The binder covered a patch of Glycine-rich domain-containing protein-like where a helical stretch exposed methionine, leucine, proline and aromatic side chains, bordered by charged residues and aspartate-bearing loops. All structures and outcomes described here were model predictions, and none came from experiment.

The target, possibly one domain of the full protein: MDILQPSSPSLSTSNPPPCSVDLRDAARRSDSELAEWSDAQLARAIDRYQRFLLLTAKDIRRPVAPTRDIDMMWHLHMLSPKAYFADCMRLFGELLDHDGGFGKGEGELPRLVAVFEETAERWQDQYGEPYVEDEAPTDCWHDCVGRCWHACASDK

The starting minibinder, of 65 residues: MERRRFSRELRRGIEEIKEEVPEMGKPELEGYLKYFKMMLKIAPGPKVVDNIKDIIDLLREQLAQ

Predicted structure:
């Protein structure tokens, strides 16, 4: 893989990108805060989502947990049914389950935290950069009830 | 413009898939069924929920044949 050290979306377009949807355009048309994100914020989130899909494809059996920016791109991707289905079949040979098979309830929180921490380790190993930014890690995903993952919890 | 273009586009995509259901094989039917069940979990808004439930029913009916 020729890595121009993915600091730009052009790498995503020089290979068949994991996500075939124009997520920048989808974000601009959305009803969410994504429509107001800067071009730089979107480009970073899109690049991180593409890398997240590649990481997932290395072993589809291992559950993964997204950061907030990645999860917002994942939702956008899923809003294009035929593209999402085709991309998943090409990448994984099966549909990627967004909720990761986690049930709801407080009993699932420790497992979700463990999966998130493992995902962060895999990300660091694969890409040589941190998965989580060092700012305001206490921001909680109120829209992700069944995925109350690390962004809401302090790192112990 | 406050129009929810995304919701309208998703509904149109659903209608296109409905037209293809009779020609789908079992793996495709099962895949789309799983996909639309996931879409209900992320609560895509009231305008599209009924459309999702309708295509889920259609997929289930086709699988039963």
């Amino acid at each position: 893989m020729d890595i121009l050290q993915p600091s730009s979306p052009s790498l995503s377009t020089s290979n068949p990108p994991p996500c075939s949807v124009d997520l920048r355009d989808a974000a601009r048309r959305s009803d969410s805060e994504l429509a107001e994100w800067s071009d730089a914020q979107l480009a970073r989130a899109i690049d991180r989502y593409q890398r997240f899909l590649l990481l997932t494809a290395k072993d589809i059996r291992r559950p993964v947990a997204p950061t907030r920016d990645i999860d917002m791109m994942w939702h956008l991707h899923m809003l294009s049914p035929k593209a999402y289905f085709a991309d998943c079949m090409r990448l994984f040979g099966e549909l990627l389950d967004h909720d990761g098979g986690f049930g709801k309830g407080e009993g699932e929180l420790p497992r979700l935290v463990a999966v998130f921490e493992e995902t962060a380790e895999r990300w660091q190993d694969q890409y040589g950069e941190p998965y989580v930014e060092d700012e305001a890690p206490t921001d909680c995903w109120h829209d992700c009830v069944g995925r109350c993952w690390h962004a809401c919890a302090s790192d112990k | 413009m406050e129009r929810r273009r995304f919701s309208r586009e998703l509904r149109r995509g659903i209608e296109e898939i409905k037209e293809e259901v009779p020609e789908m094989g079992k793996p495709e039917l099962e895949g789309y069924l799983k996909y639309f069940k996931m879409m209900l979990k992320i609560a895509p808004g009231p305008k599209v929920v009924d459309n999702i439930k309708d295509i889920i029913d259609l997929l289930r009916e086709q699988l039963a044949q």

The binder's first helix ran from target R29 past L79 and P81 to K82, while its second crossed target F85, Y84, M78 and the loop from L95 to D99. Each variant carried mutations in the binder and was compared with the parent sequence, the best design up to that point.

## Variant 1: positions 9 and 32

Changing E to S at position 9 and Y to D at position 32 was predicted to diminish binding greatly. In the parent, E9 formed a salt bridge with target R29, and Y32 rested against target F85. The variant could not be placed reliably. Serine cannot form a salt bridge and aspartate is a poor partner for a phenyl ring, so either mutation may have contributed.

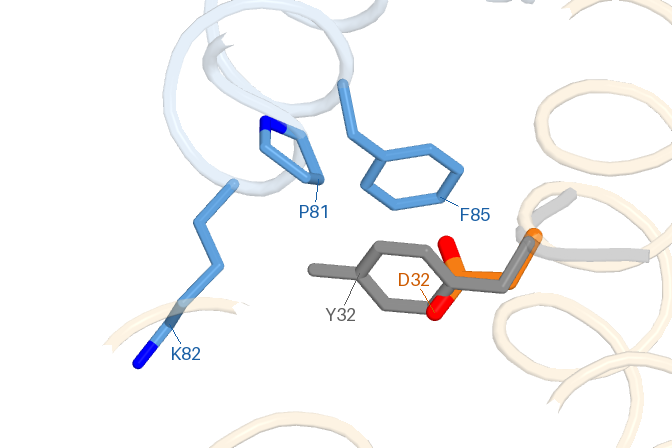
Y to D at position 32, overlaid on the parent's pose near target P81, K82 and F85, with the old side chain gray, the new one orange and target residues blue. Dashes in these pictures mark polar contacts in a single prediction; some don't hold up in repeat predictions, and the text doesn't count them.

## Variant 2: positions 17, 20 and 34

With I to M at position 17, E to S at position 20 and K to L at position 34, the modelled interaction became much weaker. M17 kept contact with target P81 but lost K82, and S20 gave up the salt bridge to that same lysine. L34 still touched target L95 but could not hydrogen-bond to its backbone as K34 had. The binder shifted, perhaps because both helices had lost a polar anchor.

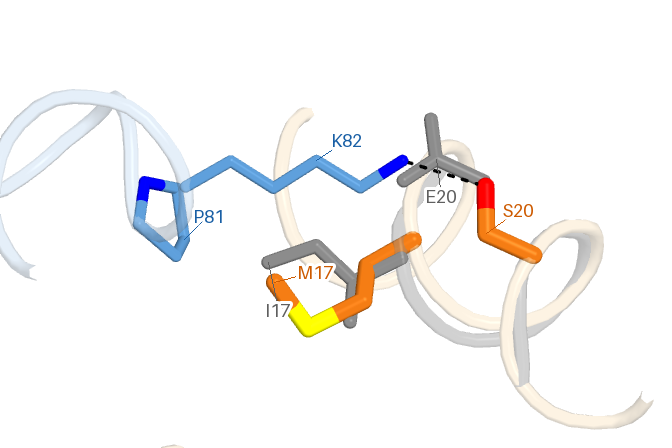
I to M at position 17 and E to S at position 20 beside target P81 and K82, with the parent overlaid on the new pose.

## Variant 3: positions 5, 6 and 31

R to E at position 5, F to I at position 6 and G to I at position 31 together weakened the modelled interaction. E5 only grazed the target, and I6 kept target L79 while exchanging L76 for S30. New contacts, from binder I31 to target F85 and binder I42 to target H75, apparently did not compensate.

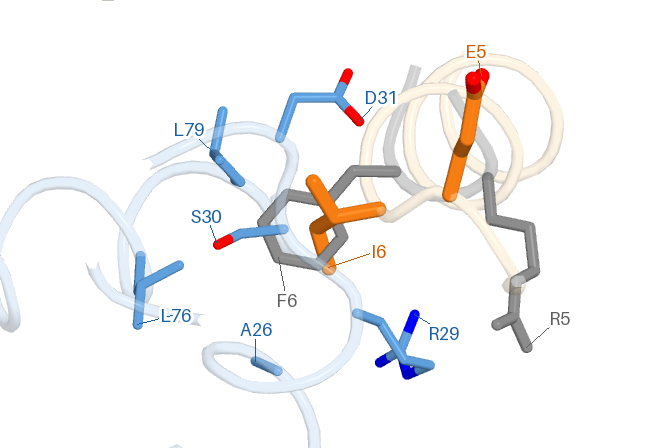
F to I at position 6 and R to E at position 5, near target R29, S30, D31, L76 and L79.

## Variant 4: positions 9 and 54

Predicted binding was essentially unchanged by E to K at position 9 and D to E at position 54. The salt bridge to target R29 disappeared, leaving K9 just brushing target S80, which suggested that the bridge was worth little. Position 54, on the third helix, made no lasting contact in either form. The parent sequence was retained.

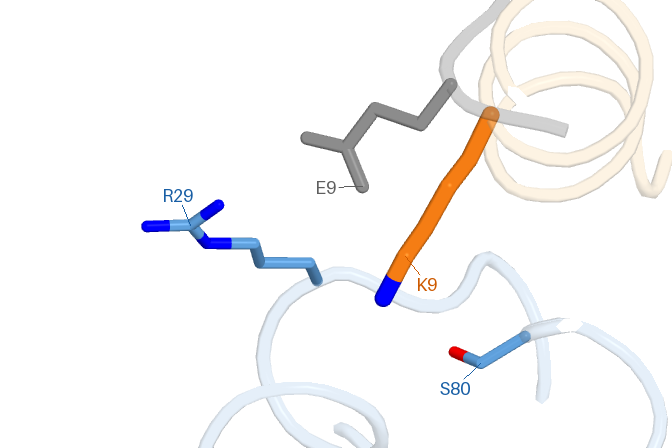
E to K at position 9, with target R29 and S80.

## Variant 5: positions 32, 35 and 38

The mutations Y to R at position 32, Y to V at position 35 and M to Q at position 38 were predicted to diminish binding sharply. Y35 had lain against target M78, P81 and Y84 and hydrogen-bonded to the M78 backbone. On either side, Y32 had covered target F85, and M38 target M78, L95 and D97. No dependable pose emerged, plausibly because the second helix had lost much of its nonpolar face.

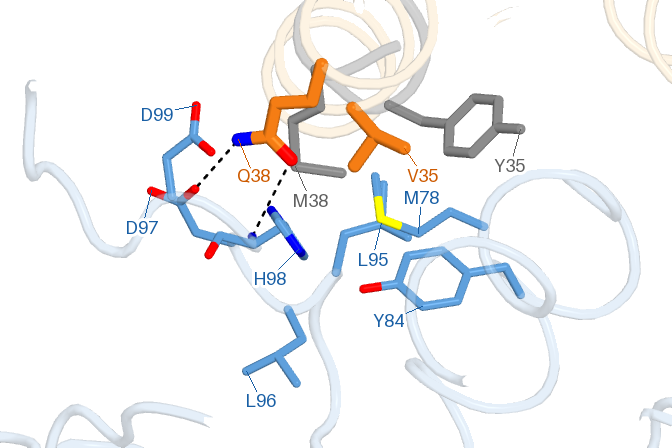
M to Q at position 38 and Y to V at position 35, near target M78, Y84, L95 and D97.

## Variant 6: positions 32, 36 and 38

A far weaker modelled interaction followed Y to E at position 32, F to W at position 36 and M to N at position 38. The binder's placement became uncertain. F36 had made no steady contact, so the likelier causes were the polar replacements facing target F85 and M78, although the bulkier tryptophan could not be excluded.

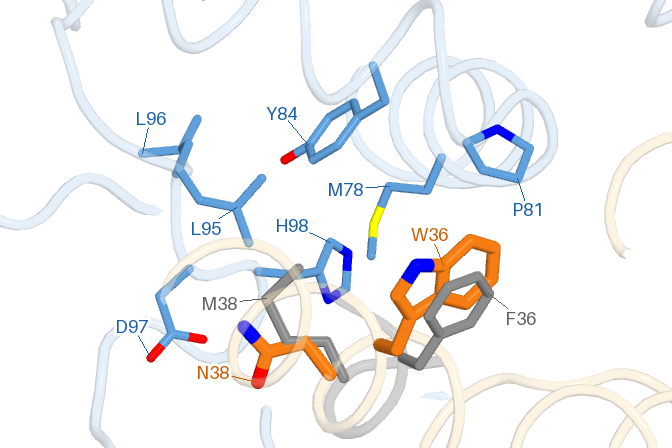
M to N at position 38 and F to W at position 36, overlaid on the parent's pose near target M78, P81, Y84 and L95.

## Variant 7: positions 5, 6 and 44

Changing R to Y at position 5, F to N at position 6 and P to K at position 44 was predicted to boost binding. Where R5 had hardly reached target R29, Y5 packed against it, and an aromatic ring probably suited that arginine better than another positive charge. N6 kept target L79 but lost L76, while K44, in a loop, skimmed target C144. Binder K34 lost its hydrogen bond to target L95. No mutation could be credited alone, and all three entered the parent sequence.

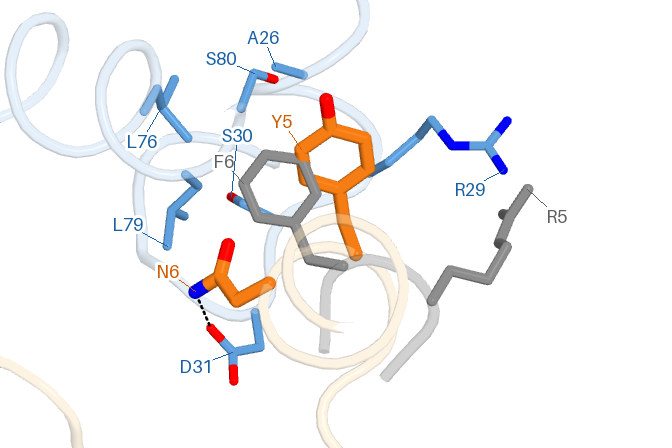
R to Y at position 5 and F to N at position 6, near target R29, D31, L76 and L79.

## Variant 8: positions 6, 17 and 42

The modelled interaction grew much weaker with N to Y at position 6, I to W at position 17 and I to E at position 42. In the parent, N6 touched target L79, I17 target P81 and K82, and I42 target C144 and V145. The variant had no reliable pose, but crowding by the large rings or a charge on a nonpolar contact could have been responsible.

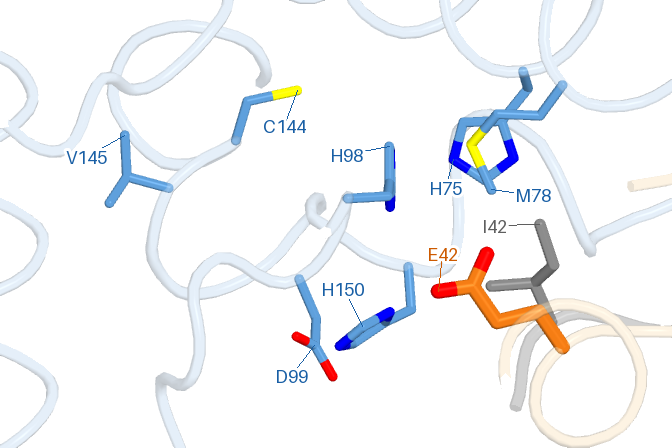
I to E at position 42, near target M78, D99, C144 and V145.

## Variant 9: positions 6, 34 and 38

N to W at position 6, K to Y at position 34 and M to E at position 38 were predicted to diminish binding severely. N6 and K34 had met target L79 and L95 respectively, and M38 had lain against target M78 and D97. The new contacts could not be established. Glutamate beside that aspartate would probably be repelled, and the added rings may also have fitted badly.

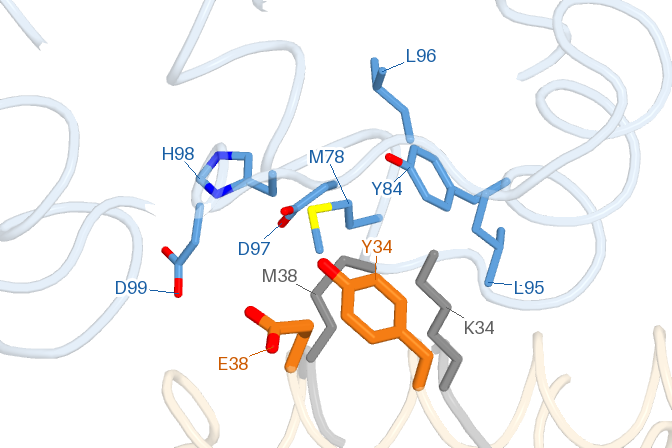
M to E at position 38 and K to Y at position 34, near target M78, L95, D97 and D99.

## Variant 10: positions 6, 9 and 32

Combining N to Q at position 6, E to D at position 9 and Y to V at position 32 made the modelled interaction far weaker. The binder shifted, and Q6 nearly left target L79, which binder L10 now reached. D9 formed a salt bridge with target R29, and V32 still touched target F85. These contacts did not readily explain so large a loss, though valine may have been too small to replace the ring.

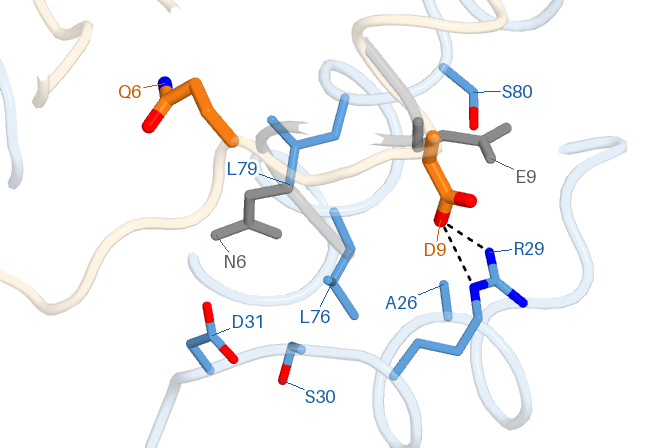
E to D at position 9 and N to Q at position 6, near target R29, L79 and S80.

## Variant 11: positions 4 and 9

R to S at position 4 and E to K at position 9 left predicted binding about level. Unlike R4, S4 hydrogen-bonded to target D31, while K9, like E9, only skirted target L79 and S80. Binder K34 regained its hydrogen bond to target L95, and binder M38 its packing there. The added contacts brought no evident benefit, and the variant was set aside.

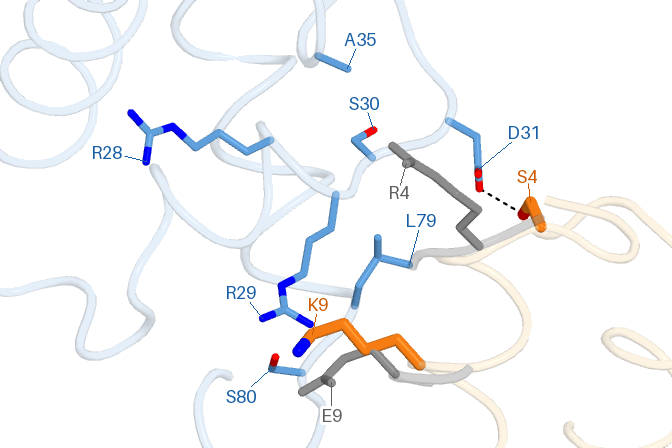
R to S at position 4 and E to K at position 9, near target D31, L79 and S80.

## Variant 12: positions 9 and 17

With E to K at position 9 and I to V at position 17, the modelled interaction got stronger. K9 now lay against target L79, and the smaller V17 kept target K82 while releasing P81. Binder N6 gained a backbone hydrogen bond to target D31, and binder E20 packed against target K82. Since K9 had appeared in two neutral variants, valine or the pairing may have let the first helix settle more closely. Both mutations passed into the parent sequence.

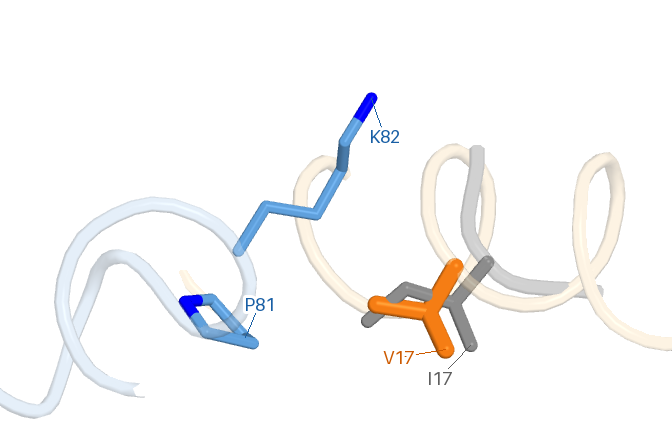
I to V at position 17, with target P81 and K82.

## Variant 13: positions 5, 6 and 35

Y to I at position 5, N to L at position 6 and Y to F at position 35 were predicted to diminish binding. I5 touched target D31 in place of R29 and S30, and L6 met target S30 and L79, but binder positions 4 to 6 lost their backbone hydrogen bonds to target D31. F35 stayed well packed yet lacked the hydroxyl that had bonded to the backbone of target M78. Nonpolar contact seemed an inadequate substitute for these bonds.

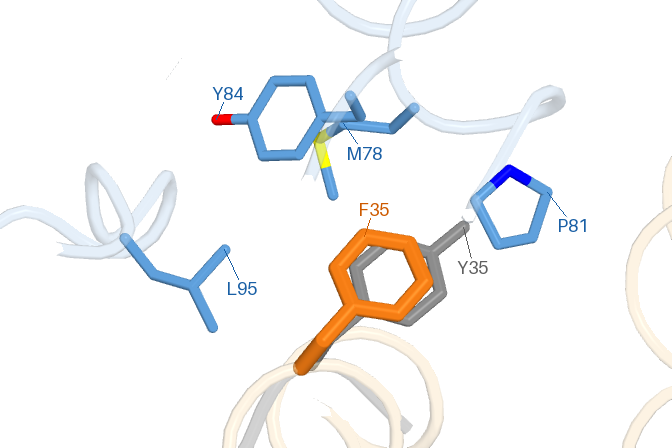
Y to F at position 35, among target M78, P81, Y84 and L95.

## Variant 14: positions 14, 34 and 35

The modelled interaction weakened greatly after I to V at position 14, K to I at position 34 and Y to K at position 35. I14 had scarcely touched target P81, whereas K34 had lain along target L95 and D97. No trustworthy pose was found. The most plausible cause was a charged lysine replacing the ring seated among target P81, Y84 and L95.

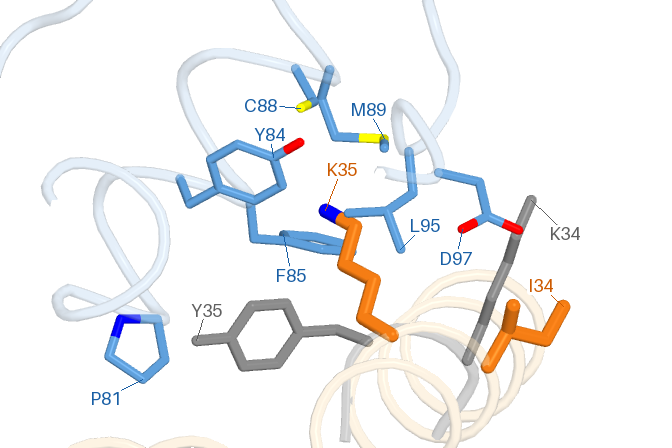
Y to K at position 35 and K to I at position 34, overlaid on the parent's pose near target P81, Y84, L95 and D97.

## Variant 15: positions 40 and 42

L to H at position 40 and I to L at position 42 made little difference to predicted binding. Position 40 stayed out of the interface. L42 packed against target M78 and H150, which I42 had only brushed, but the closer fit seemed to add little. Neither mutation was kept.

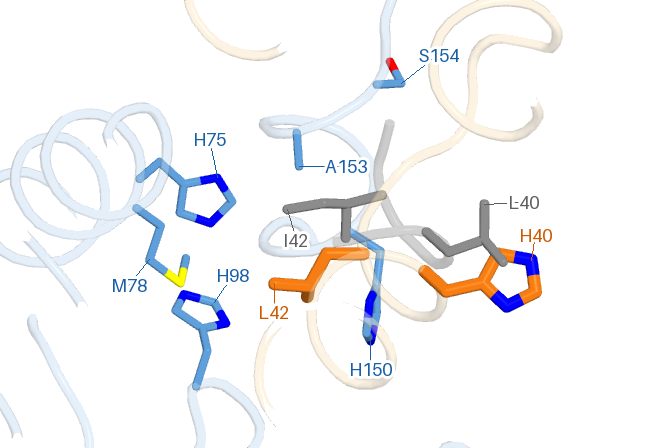
I to L at position 42 and L to H at position 40, with target H75, M78 and H150.

## Variant 16: positions 17, 41 and 42

The modelled interaction held steady with V to L at position 17, K to R at position 41 and I to K at position 42. L17 reached target P81 as well as K82. R41 added a salt bridge with target D97 to the existing one with D99, and K42 paired with target D99 and hydrogen-bonded to H98. The cost of stripping water from these charges, plus the loss of binder R4's hydrogen bond to target D31, may have offset the gains. The parent sequence stood.

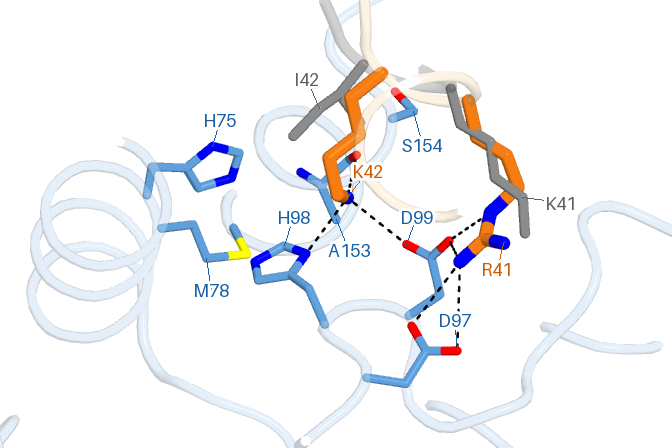
I to K at position 42 and K to R at position 41, near target D97, H98 and D99.

## Variant 17: positions 28, 36 and 42

Changing E to F at position 28, F to V at position 36 and I to Y at position 42 was predicted to diminish binding steeply. In this parent, E28 leaned on target F85 and F36 on target P81, while I42 lay at the edge of target H75, M78 and H150. The variant's pose was unresolved, leaving lost packing at position 36 and crowding by the new rings as possible explanations.

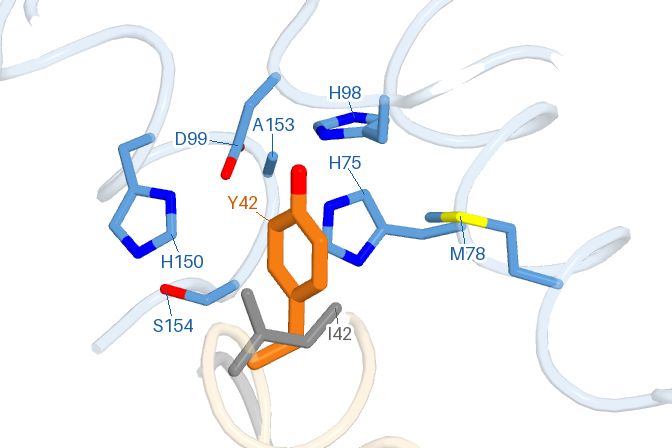
I to Y at position 42, overlaid on the parent's pose near target H75, M78 and H150.

## Variant 18: positions 6, 20 and 38

N to L at position 6, E to K at position 20 and M to H at position 38 gave a much weaker modelled interaction. K20 replaced the salt bridge to target K82 with a like charge, a probable penalty. L6 kept target L79, but binder Y5 lost its backbone hydrogen bond to target D31. H38 retained target M78 and hydrogen-bonded to H98 and D99 without rescuing the variant.

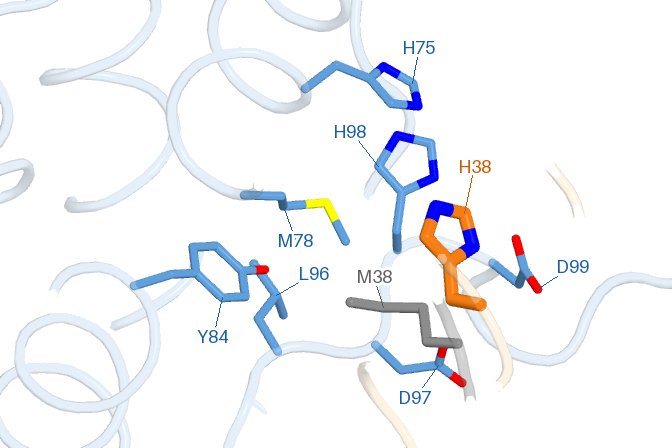
M to H at position 38, near target M78, D97, H98 and D99.

## Variant 19: positions 4 and 6

Predicted binding stayed much the same with R to S at position 4 and N to D at position 6. S4 lost the backbone hydrogen bond to target D31. D6, shaped like asparagine, preserved its own backbone bond to that residue and its contact with target L79, which may explain why the neighbouring like charge was tolerated. The mutations were not adopted.

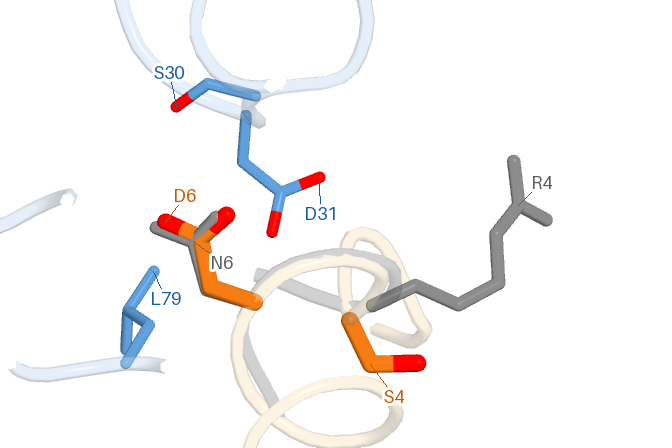
N to D at position 6 and R to S at position 4, with target S30, D31 and L79.

## What the predictions favored

Variant 12 was the best design overall, with a modelled interaction far stronger than that of the start. It differed from the starting binder in carrying Y5, N6, K9, V17 and K44.

Its sequence: MERRYNSRKLRRGIEEVKEEVPEMGKPELEGYLKYFKMMLKIAKGPKVVDNIKDIIDLLREQLAQ

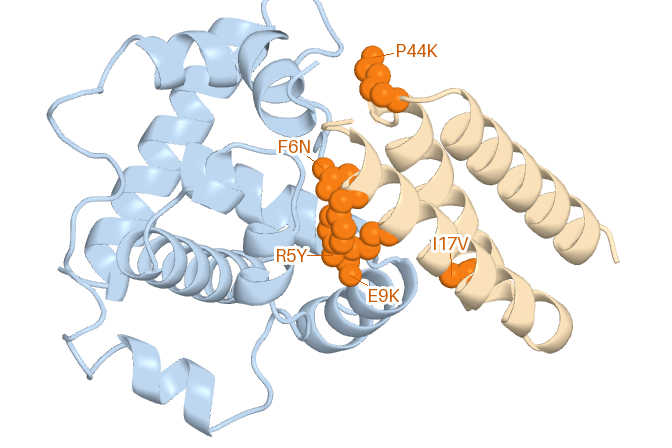
The whole final complex, with the target pale blue, the binder pale orange and side chains that differ from the start as orange spheres.

Because mutations always came in groups, preferences at single positions remained inferences. On the binder's second helix, the predictions favored an aromatic and nonpolar face: Y32 against target F85, Y35 among target P81, Y84 and L95 with its hydroxyl reaching the M78 backbone, F36 on target P81, and M38 and M39 over target M78.

On the first helix, they favored an aromatic residue at position 5 beside target R29, and a small polar residue at position 6 compatible with backbone hydrogen bonds to target D31. Further along, they favored K9 against target L79, a modest aliphatic side chain at position 17, and an acid at position 20 for target K82.

Extra salt bridges to target D97 and D99 brought no predicted net gain. The changes to avoid, by these predictions, were charged, polar or smaller replacements at binder positions 32, 35 and 38, loss of the acid at position 20, and probably bulky rings at positions 6, 17 and 42.